# Reading a nanobody interface on a conjugal transfer protein

An aspartate sits on a helix of this target with leucines close by and an arginine next door, a negative charge in the middle of a partly greasy surface. The target is a conjugal transfer protein from Gammaproteobacteria, and the binder is a nanobody.

Target sequence: MTRRVPRIVKLLLLPSCPFSAFADSDAERTALAKIKHEIESLKPLIAEAKAQADSDARVQFQYDWLALDLDRMVLGIQEHLSAPSTQPRSFPPLKGDYRH

Starting nanobody: QVQLVESGGGLVQPRGSLRLSCAASGFTFSNYLMSWYRQAPGKEREMVSTISAILDAINYSDSVKGRFTISRDNAKNTVYLHMNSLKPEDTAVYYCNADTRGNNPWGQGTQVTVSS

Predicted starting complex, target first:
Amino acid sequence: MTRRVPRIVKLLLLPSCPFSAFADSDAERTALAKIKHEIESLKPLIAEAKAQADSDARVQFQYDWLALDLDRMVLGIQEHLSAPSTQPRSFPPLKGDYRH
Amino acid sequence: QVQLVESGGGLVQPRGSLRLSCAASGFTFSNYLMSWYRQAPGKEREMVSTISAILDAINYSDSVKGRFTISRDNAKNTVYLHMNSLKPEDTAVYYCNADTRGNNPWGQGTQVTVSS
Repeated sequence: MTRRVPRIVKLLLLPSCPFSAFADSDAERTALAKIKHEIESLKPLIAEAKAQADSDARVQFQYDWLALDLDRMVLGIQEHLSAPSTQPRSFPPLKGDYRH
Repeated sequence: QVQLVESGGGLVQPRGSLRLSCAASGFTFSNYLMSWYRQAPGKEREMVSTISAILDAINYSDSVKGRFTISRDNAKNTVYLHMNSLKPEDTAVYYCNADTRGNNPWGQGTQVTVSS
């Protein structure tokens, strides 16, 4: 007198959470635009750091090199957002080393 | 087709001034960093200056810093190099190029000759 299937049922029902994952091109483009905006808002922080730079230091951080690399990143995102989504692109390498 | 046409070179006395222009076409000029390069006889082409598209950043090589000024006019698709306090060492063919996807063709350049 045992109706028993409970152990199988409780283990096997978890794996199928059907998701409506809302990854679409409009949501992705909106997120990329926010990323671009956040990078652009670094400009006054870079200017502040540059204004505090010790011009007498032996090794000086090259803030203009950093800003040029950030400009390249912003432009790369902007070109993706403004171009047909199927057109391939290539981008120049970043400098990545800002000590001089 | 990407085209870059440099102009404004010439023969100038030491400590003189010149303004170079580079007219660009075949790409969306306002979306690209622009650079000036130069090549003296027997030497490798070297970067002179770069100007950002967006973040108001400019770089100069140490040899021209304080004497040259780069600027751009996006409405005219043109980048400029104002050269002051010219020295015989500045004698070269000057080129512009976009900081693009590598393989842009070079223009003919414009000859700058600083007599001694």

Every structure here, and every gain, loss or tie, is a computational estimate rather than a measurement. Residues are numbered sequentially along each chain, without an antibody numbering scheme.

That aspartate is the target's D71. In the starting model it accepts hydrogen bonds from the backbone of binder residues A53, I54 and L55, all in CDR2. On either side, binder D56 pairs with target K43 and binder D99 with target R72. Mutations always refer to the binder, and each variant is built on the best design so far and compared with it.

## CDR2 and the charges around it

The D56Y/A57F/D99R variant shows poorer predicted binding. Both salt bridges lose their acidic partner, and a bulky ring replaces the small A57 that lay against target A67 and L68. The variant has no reliable modelled pose, so any explanation is an inference from the old contacts.

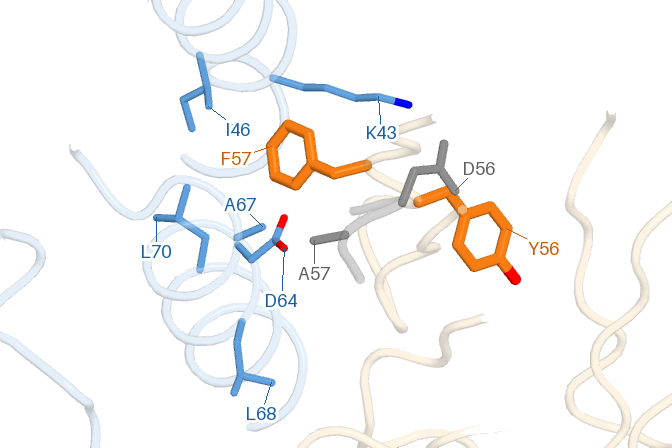
A57F and D56Y near target K43, A67 and L68, with old side chains gray, new ones orange and target residues blue. Only one of the repeated predictions is pictured each time, with dashes for its possible hydrogen bonds; the text goes by what most predictions agree on, which may be fewer bonds.

Engineered into the starting design, S52D/L55F is predicted to loosen binding. Binder S52 rested against target D71, while L55 lay among K43, A67, L70 and D71. The new placement is uncertain, but an aspartate at 52 would plausibly repel D71.

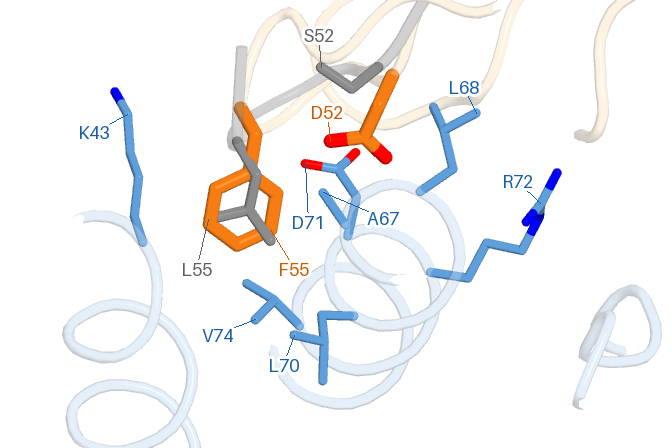
L55F and S52D, overlaid on the earlier pose, near target K43, L70 and D71.

The short version for L33K/D56V: likely much worse binding. L33, in CDR1, lay against target D71 and R72. A lysine there may sit uncomfortably beside the arginine, and valine at 56 cannot form the salt bridge to K43. No dependable pose separates these effects.

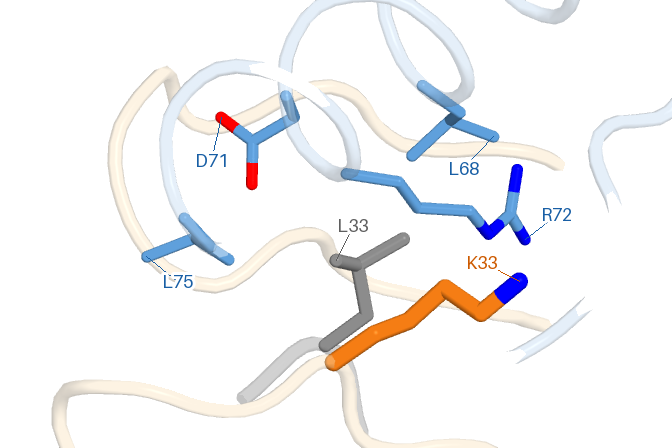
L33K, overlaid on the earlier pose, near target D71, R72 and L75.

After S30W/A53D, the binder is expected to lose affinity. S30 had no consistent contact, whereas A53 bonded to target D71 through its backbone and leaned on L75. The pose is unresolved, but an acid between a carboxylate and a leucine is the likelier culprit.

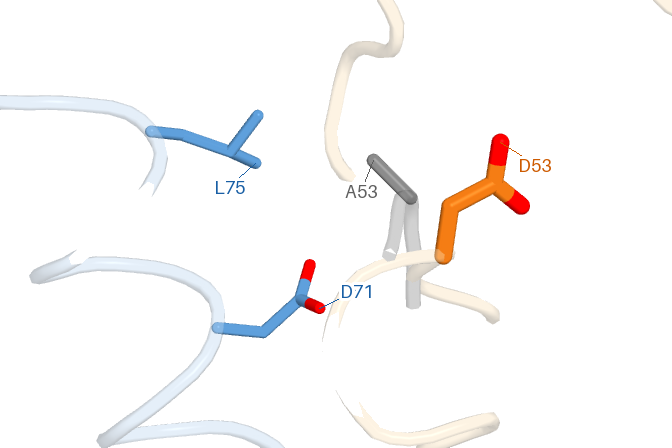
A53D, overlaid on the earlier pose, near target D71 and L75.

With T50V/D99K/R101T included, the binder is predicted to underperform the starting design. T50 only grazed target L68. Removing R101 should relieve a repulsion with target R89, but K99 turns the R72 salt bridge into a meeting of like charges. The model settles on no arrangement, and the starting design still stands.

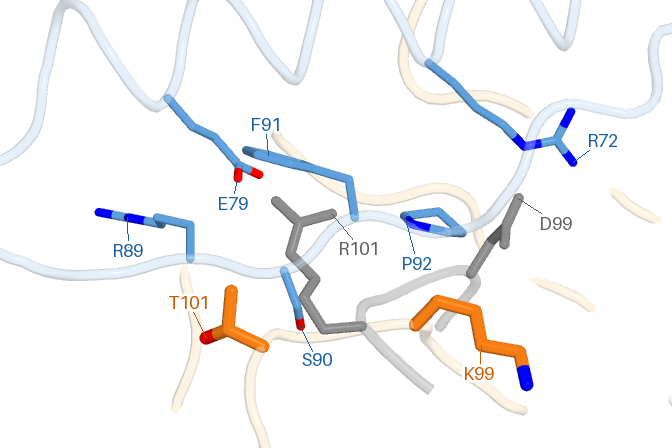
D99K and R101T, overlaid on the earlier pose, near target R72, R89 and P92.

## The surface between the helices

With L55F/T100R in place, the binder plausibly binds better in the model, and both mutations carry forward. F55 keeps the leucine's neighbours and reaches target I39 and I46, suggesting that the ring fills more of this hydrophobic pocket. Position 100 trades a faint touch on P92 for one on E79. Nearby, binder S52 gains a hydrogen bond to D71, the I54 backbone gains one to K43, and Y32 settles against L75.

The contacts point to F55, though the pair is not separated. They also suggest that S52D was the liability when it accompanied L55F earlier.

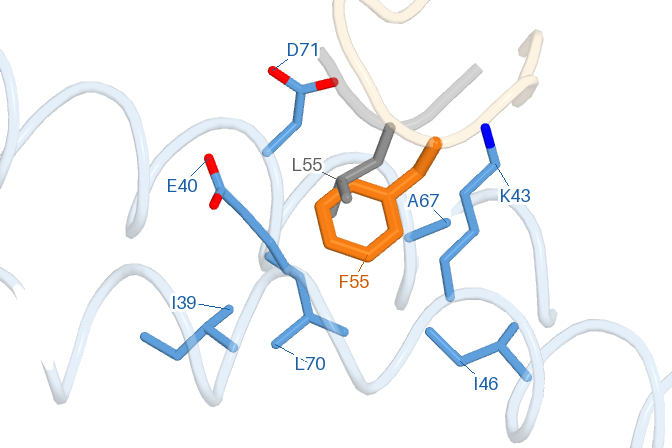
L55F among target I39, K43, I46, A67 and L70.

The Y32H/T50W/F55N variant shows far poorer predicted binding, with no trustworthy pose. Y32 lay on target L75 and hydrogen-bonded to E79, T50 sat against L68, and F55 filled the pocket. Disturbing them together leaves the blame unassigned.

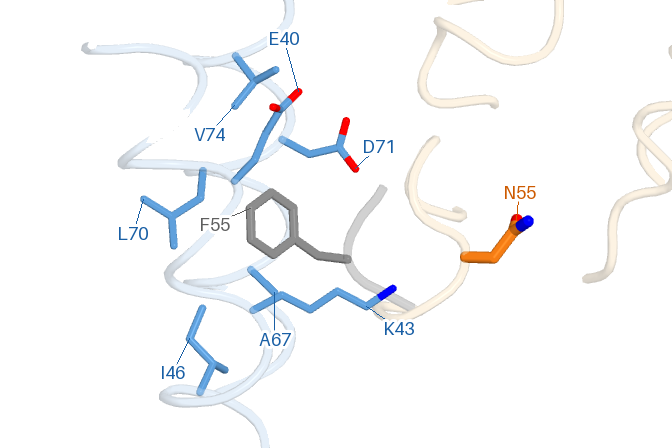
F55N, overlaid on the earlier pose, near target K43, I46 and L70.

Introduced into the best design so far, I51M/I54V/A57S loosens computed binding sharply. I51 merely brushed target L68, but I54 bonded through its backbone to K43 and D71 and leaned on V74, while A57 met D64 and L68. A shorter side chain at 54 or a hydroxyl at 57 may unsettle the loop, although no clear pose confirms either.

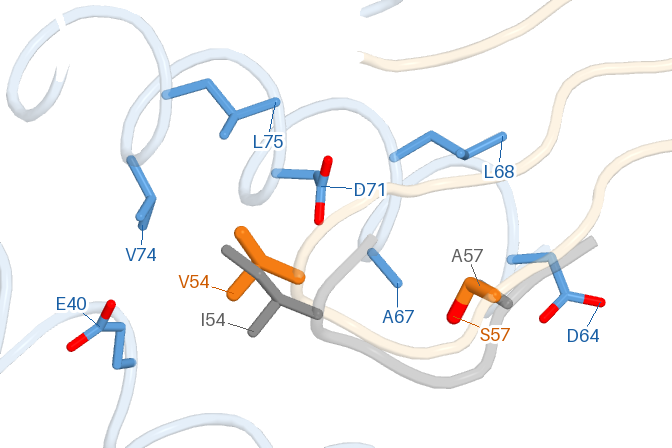
I54V and A57S near target D64, L68, D71 and V74.

For F55Y, the forecast is much worse binding. This mutation stands alone and adds only a hydroxyl, yet the pose becomes uncertain. The pocket formed by target I39, I46, A67 and L70 probably lacks either room or a hydrogen-bond partner for it.

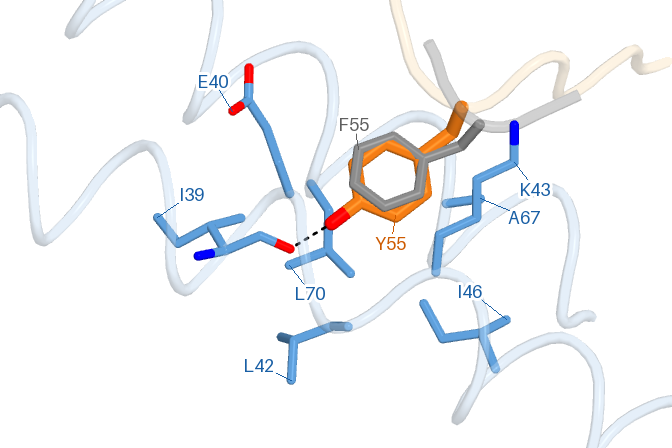
F55Y among target I39, L42, I46 and L70.

After S52D/D99F, the binder is expected to suffer a large loss in affinity. An acid replaces the serine that hydrogen-bonded to target D71, and a ring replaces the partner of R72. Either could explain why no convincing complex emerges.

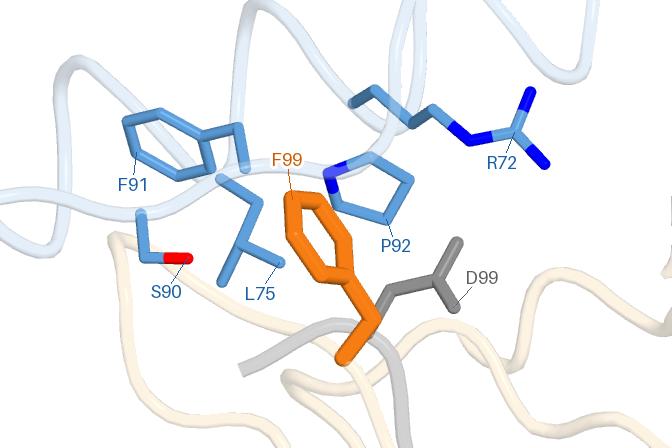
D99F, overlaid on the earlier pose, near target R72, F91 and P92.

As long as T50K/D56Y is included, the binder is predicted to fall far behind the best design so far. Lysine brings a charge to the spot facing target L68, and tyrosine gives up the K43 salt bridge. Both look costly, though the new contacts cannot be read reliably.

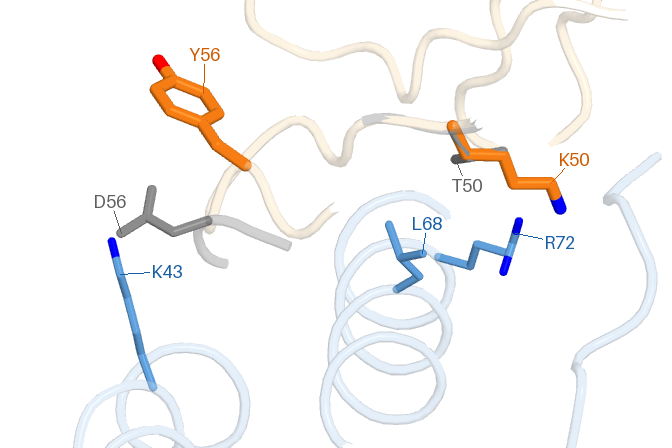
T50K and D56Y, overlaid on the earlier pose, near target K43, L68 and R72.

With F55N alone, the modelled binder plausibly binds far worse and has no settled pose. This mutation is therefore enough for a large loss without Y32H or T50W. A short polar amide presumably cannot replace the ring's hydrophobic packing.

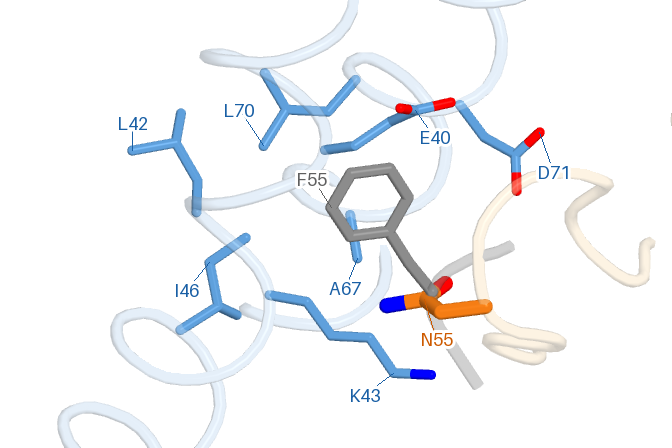
F55N, overlaid on the earlier pose, near target L42, I46, A67 and L70.

The A53K/F55L variant shows much poorer predicted binding. Returning to leucine probably surrenders the reach to target I39 and I46. Lysine at 53 might seem a natural partner for D71, but A53 bound it through the backbone, and a long side chain may crowd that bond. Without a firm pose, the shares are unknown.

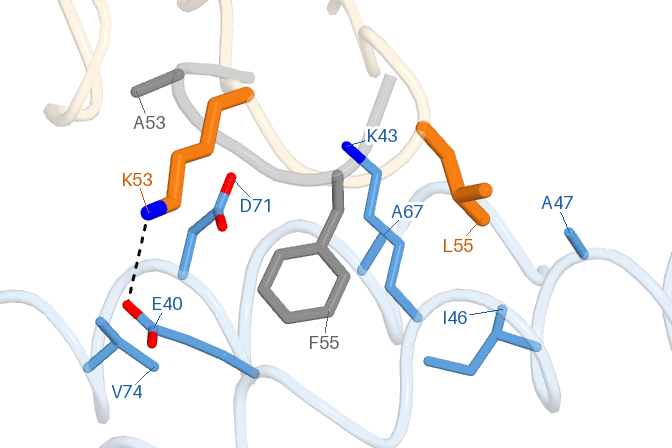
F55L and A53K near target K43, I46, D71 and V74.

## The flanks, from L68 to P92

Engineered into the best design so far, S52G/R100H is predicted to tighten binding, and both mutations are kept. G52 gives up the hydrogen bond to target D71 and only skims it and L68. Where R100 hardly reached E79, H100 hydrogen-bonds to it and nestles against L75, F91 and P92. The compact ring seems the likelier source of the gain, though glycine may also help the loop settle.

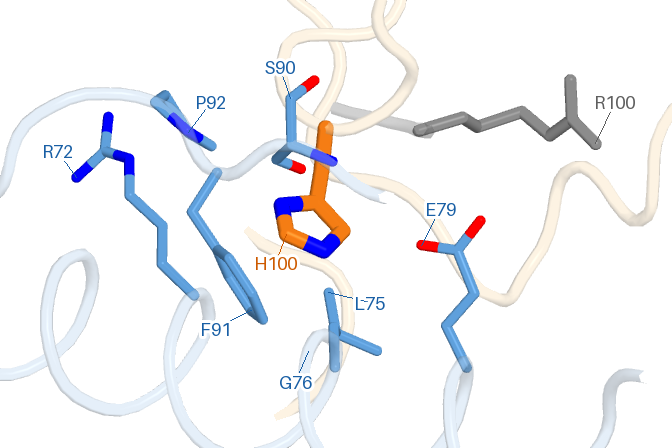
R100H near target L75, E79, F91 and P92.

The short version for Y32W: likely no change in binding. By now Y32 only brushes target L75 and E79, and tryptophan makes no lasting contact, so little appears to be at stake. Tyrosine stays.

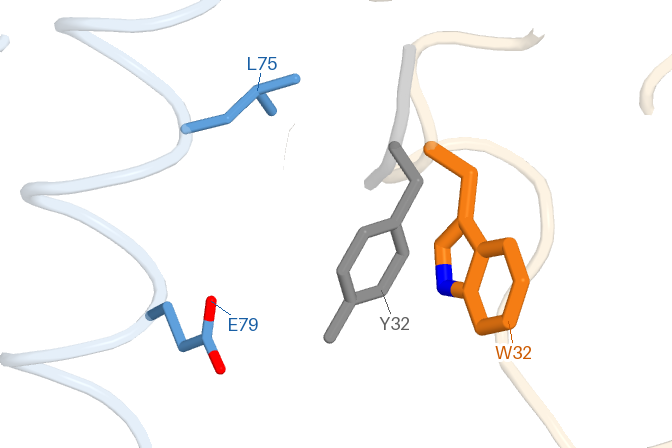
Y32W near target L75 and E79.

After A57G, the binder shows a computed gain in affinity, and glycine is carried forward. Removing the methyl group weakens contact with target D64, A67 and L68. However, binder F55 now also meets E40 and L42, and Y32 rests on E79. Glycine may let CDR2 seat its ring better. The gain comes despite the loss of the salt bridge from D99 to R72.

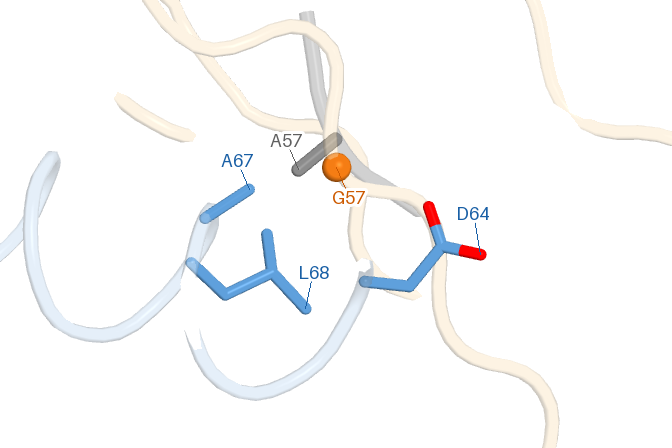
A57G beside target D64, A67 and L68.

With L33I/A53P/D99E included, the binder is predicted to outbind the best design so far, and all three mutations are kept. I33 holds on to target D71, R72 and L75 but releases L68, which binder T50 now contacts. Proline has no backbone NH, so P53 exchanges the hydrogen bond to D71 for packing against D71 and L75. The longer E99 restores the R72 salt bridge and reaches P92, while binder Y32 loses its contacts. No single mutation can be credited.

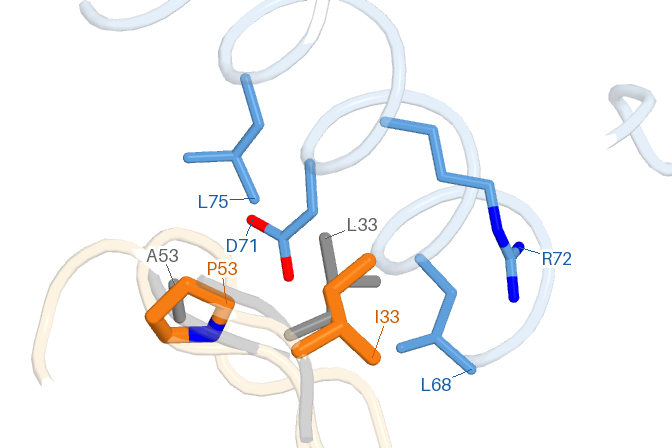
L33I and A53P near target L68, D71, R72 and L75.

## The whole site

This design is the best overall, with a confidently modelled interface and far better predicted binding than the start. It carries L33I/S52G/A53P/L55F/A57G/D99E/T100H.

Final nanobody: QVQLVESGGGLVQPRGSLRLSCAASGFTFSNYIMSWYRQAPGKEREMVSTIGPIFDGINYSDSVKGRFTISRDNAKNTVYLHMNSLKPEDTAVYYCNAEHRGNNPWGQGTQVTVSS

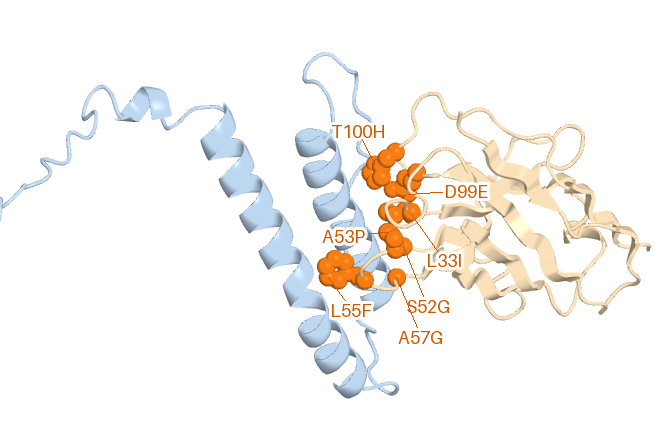
The final complex, with the target pale blue, the binder pale orange and side chains that differ from the start as orange spheres.

The predictions favor a CDR2 loop that offers backbone hydrogen bonds to target D71 from binder positions 54 and 55, with phenylalanine at 55 in the pocket lined by I39, L42, A67 and L70. Single mutations give the firmest lessons: phenylalanine over tyrosine or asparagine at 55, and glycine over alanine at 57.

With less certainty, they favor acids at binder 56 and 99, facing target K43 and R72, and a small residue at 52. Nonpolar side chains at 33, 53 and 54 cover target L75, and histidine at 100 suits L75 and F91. They argue against a polar group in the pocket, an acid beside D71, a positive charge facing R72, and bulky or charged replacements at binder 50.